# Minibinder variants against a 4-oxalocrotonate tautomerase-like protein

The target was a 4-oxalocrotonate tautomerase-like domain-containing protein from Eubacteriales.

Target sequence: MPMINFDGPVLTIDQKRSLIHGMSQAASQALGIPMAAFTVTLDEHDYSNMGIGGEVLTESVYWGKYKELKD

Starting binder: MSEEEVLRDFEEIAKRRIPGPDTPAGKGMVEALVEVFKVLLKVLGGGNPDKLKGIKIEFSYTDPESGEFVVLALDFFKVVPEIHKLAAKQ

Predicted complex (target, then binder):
């Protein structure tokens, strides 16, 4: 069973819909596998649920680097 | 860097990450990864690959030629700098 597993930030419902449909369709067309065979998972992480160096990411000295990824 | 340049650079990275990229199965997987990357770039990146840092994608399937379960993982913290390195050579 073909699978696409996403690990990333919290998404809006519109982003979830676009990713699930778009990634399945793109892979289906490229591989010749029916879309019905694809499973997609979206594993979303709030940055407050992440840690680095034993500190919460949003409270760490590294937070500035991660904030760049949002904008 | 244009979208076409970004996609070309990502395709090269995909070919480096996939075993047998020139086989029919490998070519299909490279194409699948490029097309999935296009979706990520549009939906989350706004055309800017730097915004994809912090995303990981895992693609898995059963290889029809070998029958083996294949897992391909892309960590965009690593992929994005590789894109920039390839772009600098152009």
């Amino acid at each position: 069973m073909p699978m696409i597993n996403f690990d990333g930030p919290v998404l809006t419902i519109d982003q979830k819909r676009s990713l699930i449909h778009g990634m399945s369709q793109a892979a289906s067309q490229a591989l010749g596998i029916p879309m019905a065979a694809f499973t997609v998972t979206l594993d979303e992480h709030d940055y407050s649920n992440m840690g680095i160096g034993g500190e919460v990411l949003t409270e760490s000295v590294y937070w500035g680097k991660y904030k760049e990824l949002k904008d | 860097m244009s979208e076409e340049e970004v996609l070309r650079d990502f395709e090269e990275i995909a070919k480096r990450r996939i075993p047998g990229p020139d086989t029919p199965a490998g070519k299909g997987m490279v194409e699948a990864l490029v097309e999935v990357f296009k979706v990520l770039l549009k939906v989350l990146g706004g055309g800017n690959p730097d915004k994809l840092k912090g995303i990981k994608i895992e693609f898995s399937y059963t290889d029809p030629e070998s029958g083996e379960f294949v897992v391909l993982a892309l960590d965009f913290f690593k992929v994005v700098p590789e894109i920039h390195k390839l772009a600098a050579k152009q």

All structures and outcomes here were computed predictions, not measurements.

## Helix 2 and the target's helical face

The first mutant carried Gly28Lys in binder helix 2, where the glycine had only grazed target Ala30 and Leu31. It came out ahead of the starting binder in the prediction and became the reference, the best design so far, on which further replacements were built and judged. The lysine made equally little contact, so the interface did not explain the gain. It may have steadied the helix, since lysine favors helical structure much more than glycine does.

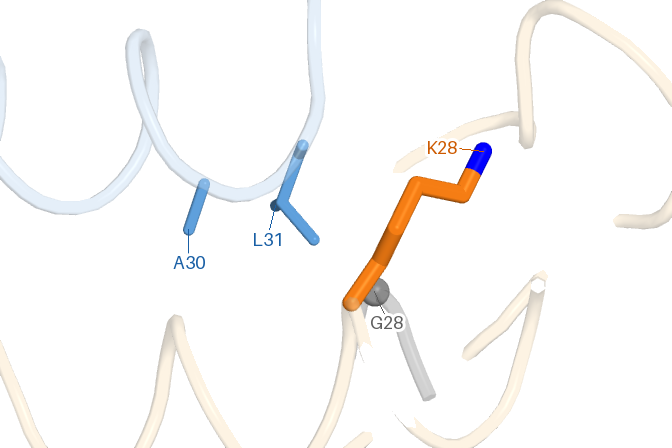
Gly28Lys near target Ala30 and Leu31, with the old residue in gray, the new one in orange and the target's residues in blue. Only one of the repeated predictions is pictured each time, with dashes for its possible hydrogen bonds; the text goes by what most predictions agree on, which may be fewer bonds.

Leu40Phe changed a helix 2 leucine that rested against target Phe6. The prediction put this mutant far behind the reference. The new ring touched target Phe6, Leu19 and Met23, so it did not lack hydrophobic partners. More likely it was too bulky or rigid for the space between them.

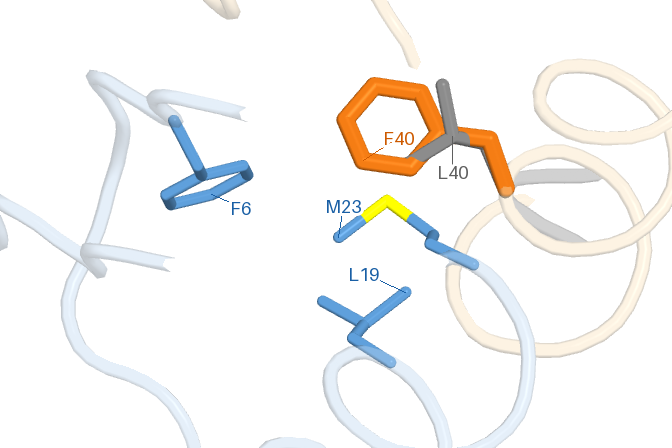
Leu40Phe with target Phe6, Leu19 and Met23.

Leu40Arg replaced the same leucine beside target Phe6 with a long, charged side chain. It also came out far behind, and Leu40 stayed. The binder could not be placed reliably, leaving its contacts unknown. The cost of burying a charge among nonpolar residues was a plausible cause.

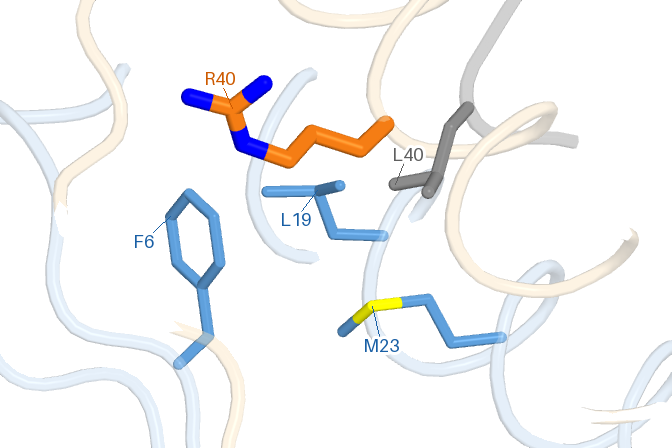
Leu40Arg with target Phe6, Leu19 and Met23.

Glu31Lys reversed the charge of a helix 2 residue lying against target Ala30. The mutant came out about level and was not kept. Lysine still touched Ala30, and binder Lys51 gained a contact with target Leu69. An alanine probably needed only the carbon stem that both side chains offered.

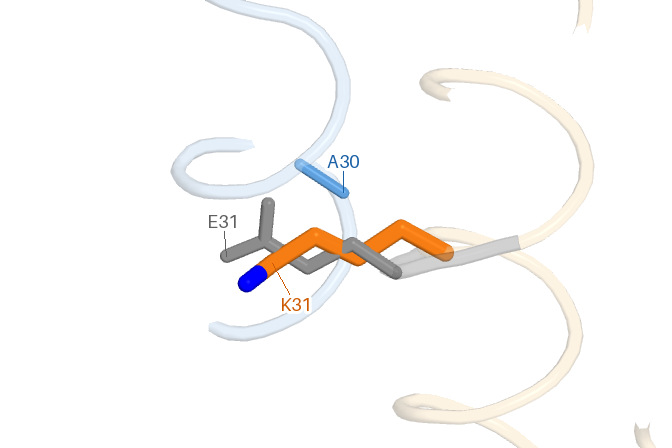
Glu31Lys beside target Ala30.

## Helices 2 and 3 at the rim

In binder helix 3, Lys53Pro replaced a lysine that leaned on target Leu69. It fell behind in the prediction. The proline met target Pro9 instead, while binder Leu40 gained target Leu19 and binder Leu44 lost target Gln15. Proline restricts the backbone and lacks an amide hydrogen, so it may have distorted the helix and shifted the pose.

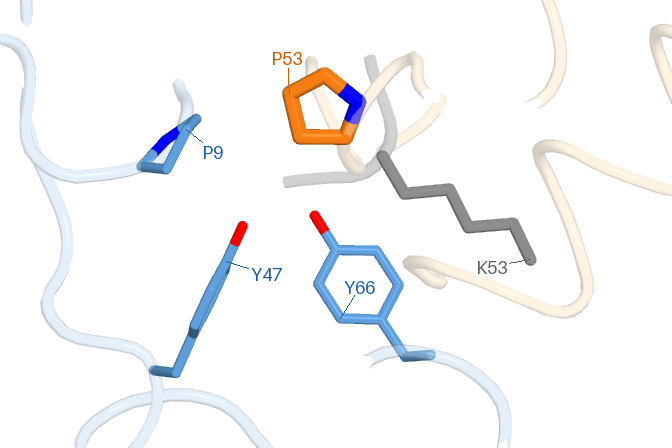
Lys53Pro with target Pro9, Tyr47 and Tyr66, the old binder overlaid on the new pose.

Lys28Ile exchanged the helix 2 lysine that skimmed target Ala30 and Leu31. This mutant came out behind, so Lys28 remained. Isoleucine did settle against Leu31, but its beta-branched side chain suits a helix less well. This fitted the idea that helix stability mattered more here than direct contact.

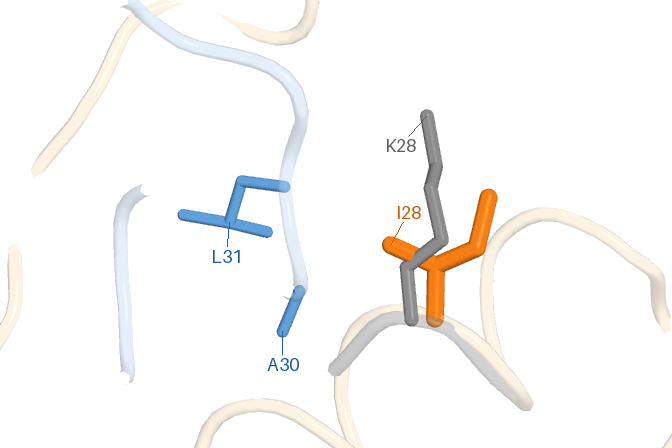
Lys28Ile near target Ala30 and Leu31.

## Strand 1 and the loop before it

Tyr61Val shortened a residue of binder strand 1 that touched target Pro2, Leu31 and Ile33. The prediction was essentially unchanged, and the tyrosine stayed. Valine kept Pro2 and Leu31 but lost Ile33, while binder Phe77 picked up target Tyr62. A smaller nonpolar group apparently sufficed at this position.

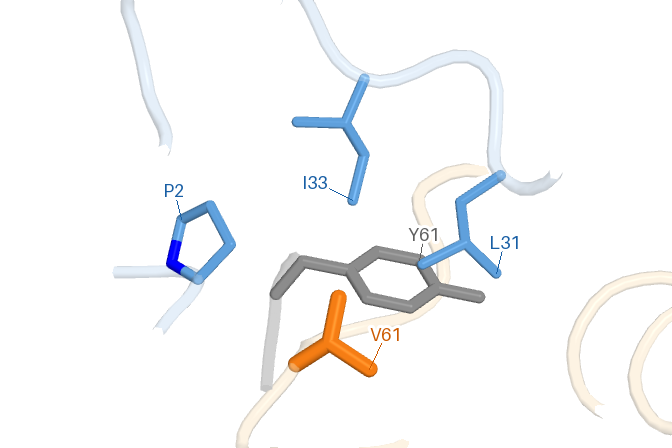
Tyr61Val with target Pro2, Leu31 and Ile33.

Ile55Val trimmed one carbon from a binder loop residue in contact with target Phe6. It ran about even with the reference and was not carried forward. Valine still reached Phe6, which probably explained the tolerance, although binder Leu44 lost its contact with target Gln15.

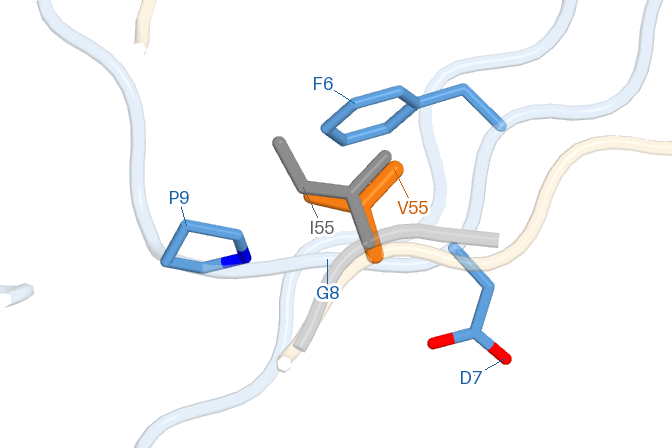
Ile55Val with target Phe6, Asp7, Gly8 and Pro9.

Ile57Ser put a small polar residue in place of a strand 1 isoleucine that also lay against target Phe6. The mutant trailed the reference in the prediction. Serine formed a hydrogen bond to the backbone of target Asn5, but in this design the bond seemingly did not make up for the lost packing on the ring.

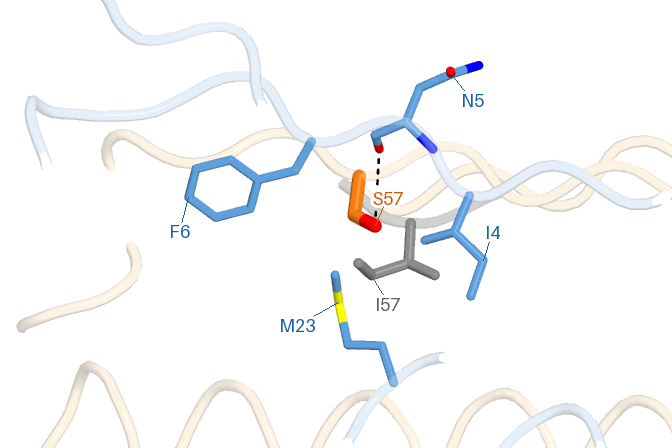
Ile57Ser with target Ile4, Asn5, Phe6 and Met23.

## Along helices 2 and 3

Val39Leu enlarged a helix 2 residue that sat over target Gly22 and Met23. It came out roughly level, and Val39 was retained. Leucine touched target Leu19 and Gly22, while binder Leu44 lost Leu19. Farther away, binder Lys53 hydrogen-bonded to the backbone of target Trp63 and met target Tyr66, and binder Phe77 reached target Leu57. The packing appeared to be rearranged without net benefit.

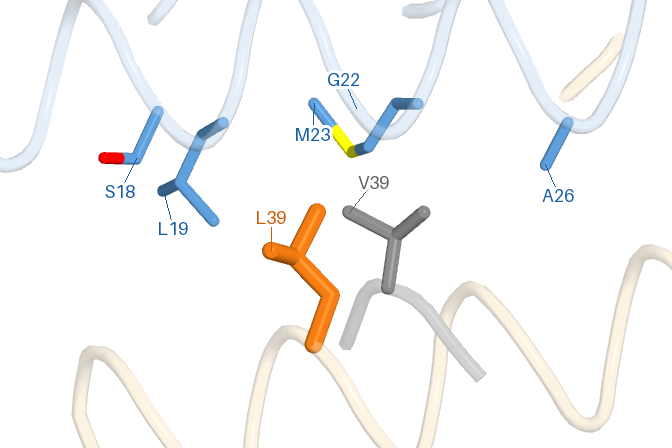
Val39Leu with target Ser18, Leu19, Gly22, Met23 and Ala26.

Asp50Glu lengthened an acidic residue of helix 3 that scarcely reached target Leu69. The prediction placed it behind the reference. Glutamate had the same marginal contact, so the interface gave no clear reason for the loss.

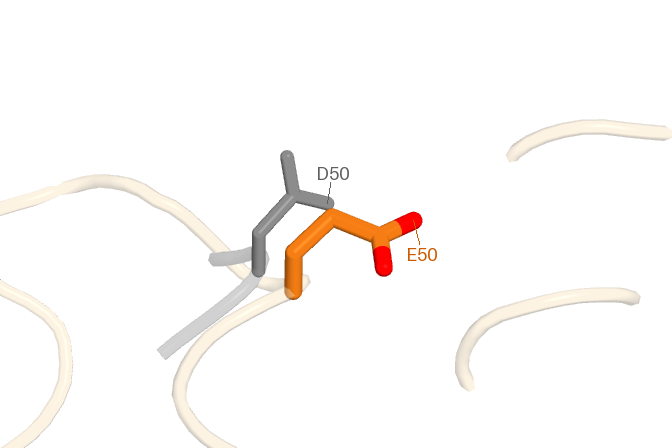
Asp50Glu, with no target residue near enough to be drawn.

Val39Glu introduced a charge where the helix 2 valine covered target Gly22 and Met23. This mutant came out behind. Glutamate kept both contacts, but probably held its carboxylate against a surface that could not replace the water around it. Given that leucine had been tolerated, polarity seemed a likelier problem than size.

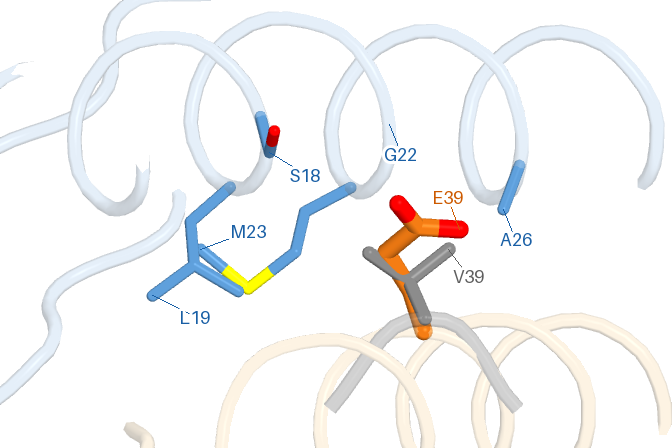
Val39Glu with target Ser18, Leu19, Gly22, Met23 and Ala26.

Ala32Ser added a hydroxyl to the helix 2 alanine facing target Leu31. It finished behind in the prediction. Serine still touched Leu31, but a polar group is a poor partner for leucine, and serine favors helices less than alanine does. Either could have contributed.

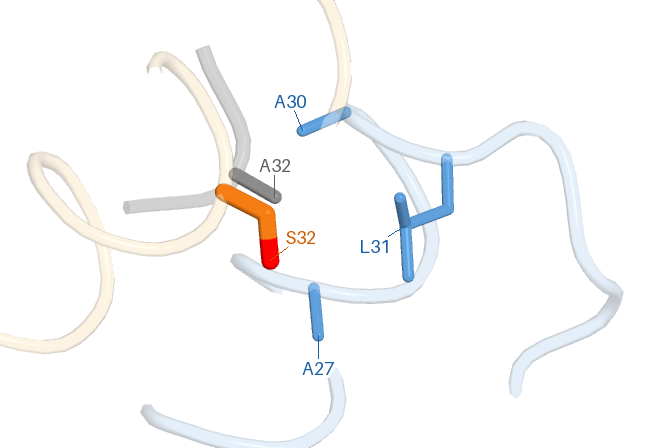
Ala32Ser with target Ala27, Ala30 and Leu31.

## The strand, the loop and neighboring surfaces

Phe59Ile replaced a strand 1 ring that contacted target Ile4 and Ala27. The mutant came out ahead in the prediction and became the reference, with Lys28 retained. Isoleucine touched only Ile4. Elsewhere, binder Lys53 packed against target Trp63 and hydrogen-bonded to its backbone, and binder Phe77 met target Leu57. A smaller, beta-branched residue may have suited the strand and let the binder seat better.

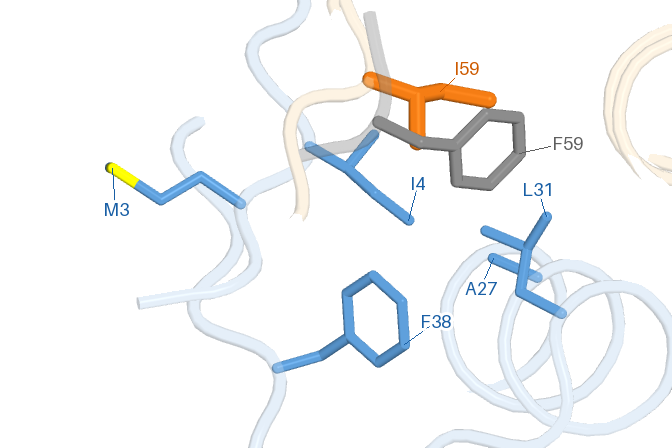
Phe59Ile with target Met3, Ile4, Ala27, Leu31 and Phe38.

Gly54Phe placed a ring in the binder loop, where glycine had only brushed target Asp7, Gly8, Tyr47, Met50 and Trp63. It moved ahead in the prediction and was carried forward with Lys28 and Ile59. Phenylalanine nestled among target Tyr47, Ile52, Leu57, Tyr62, Trp63 and Tyr66. Binder Lys51 gained target Leu69, while the contacts that binder Lys53 and Phe77 had just acquired disappeared. Filling this largely aromatic pocket probably outweighed those losses.

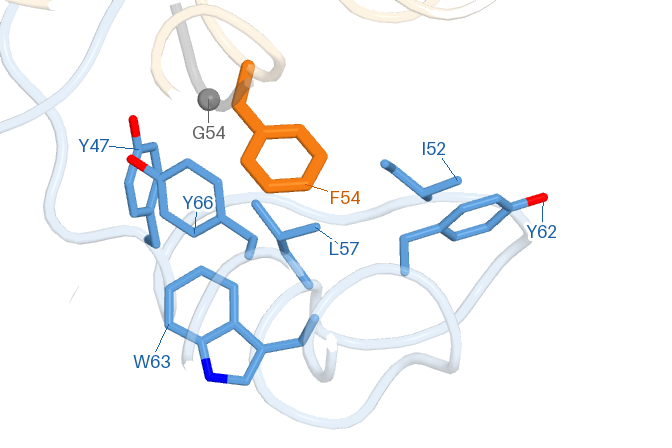
Gly54Phe with target Tyr47, Ile52, Leu57, Tyr62, Trp63 and Tyr66.

Phe54Val swapped the ring in that pocket for a short, branched side chain. It dropped behind the reference, and Phe54 stayed. Valine touched only target Phe6. Binder Ile55 left target Phe6 and Pro9 to pack against target Asp7 and pair with its backbone, and binder Lys53 made a backbone hydrogen bond to target Tyr47. Valine seemed too short to fill the pocket, and the rearranged loop apparently did not compensate.

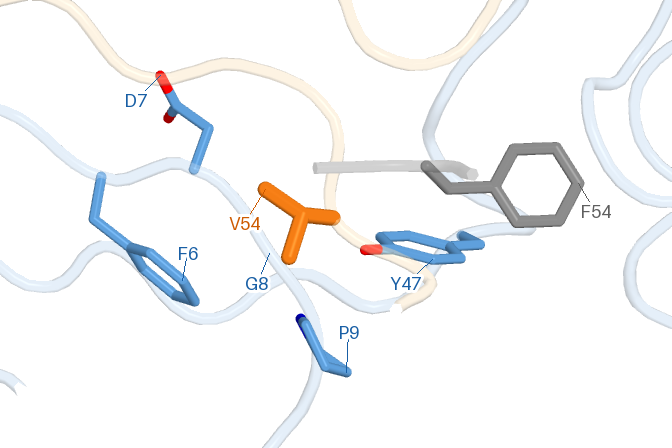
Phe54Val with target Phe6, Asp7, Gly8, Pro9 and Tyr47, the old binder overlaid on the new pose.

Glu31Asn removed the charge from the helix 2 residue next to target Ala30. The prediction showed no real change, and glutamate was kept. Asparagine preserved the contact. With acidic, basic and neutral residues faring alike, charge appeared unimportant here.

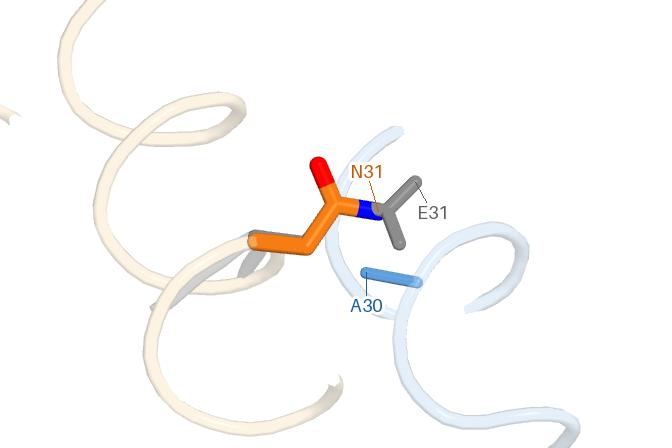
Glu31Asn beside target Ala30.

Ile57Ser was made again, now alongside Phe54 and Ile59, with the isoleucine still resting on target Phe6. This time it came out about level, though it was not adopted. As before, serine traded that packing for a hydrogen bond to the backbone of target Asn5. The two intervening replacements may have made the interface less dependent on Ile57, but their separate roles were not tested.

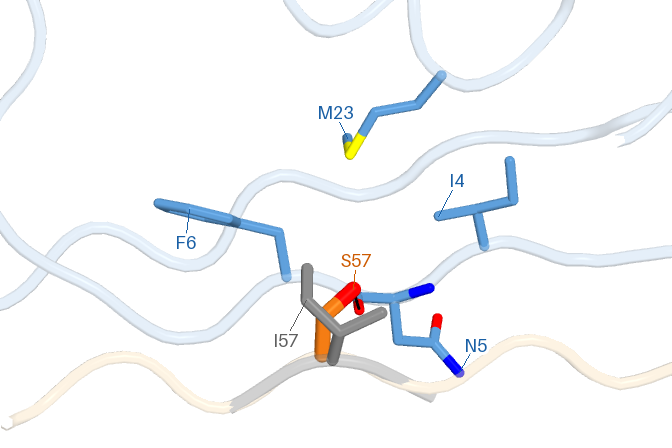
Ile57Ser with target Ile4, Asn5, Phe6 and Met23.

## The whole interface

The best design was Gly28Lys/Gly54Phe/Phe59Ile, which came out far ahead of the starting binder and had a confidently predicted interface.

Best design: MSEEEVLRDFEEIAKRRIPGPDTPAGKKMVEALVEVFKVLLKVLGGGNPDKLKFIKIEISYTDPESGEFVVLALDFFKVVPEIHKLAAKQ

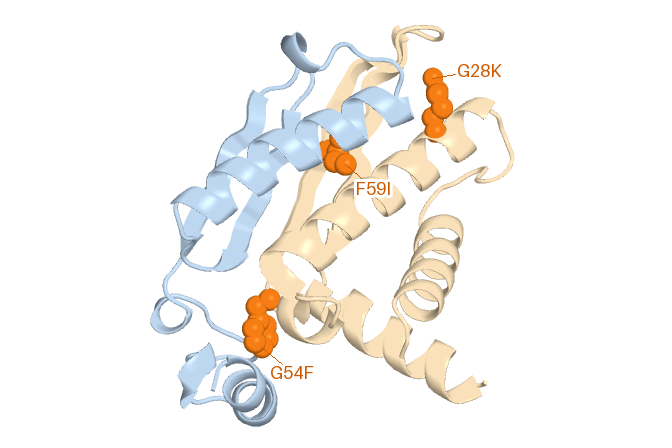
The whole complex, with the target in pale blue, the binder in pale orange and the Gly28Lys/Gly54Phe/Phe59Ile side chains as orange spheres.

The predictions favored a binder that engaged three surfaces. Along the target's strand, binder Lys56, Glu58 and Ser60 paired backbones with target Asp7, Asn5 and Met3. Nonpolar residues at binder positions 55, 57 and 59 covered target Phe6 and Ile4, with isoleucine preferred over phenylalanine at 59. Valine was tolerated at 55 and 61, and serine at 57 only in the later design.

Against the target's helix and the adjacent Phe6, the predictions favored aliphatic side chains of fitting size: alanine at binder position 32, valine or leucine at 39 and leucine at 40, accompanied by the unvaried Val36, Val43 and Leu44. Lysine did best at 28, while 31 was permissive. In the target's aromatic pocket, phenylalanine at binder position 54 was preferred over glycine or valine.

The replacements most strongly disfavored were phenylalanine and arginine at binder position 40. The predictions also argued against serine at 32, glutamate at 39 or 50, isoleucine at 28 and proline at 53.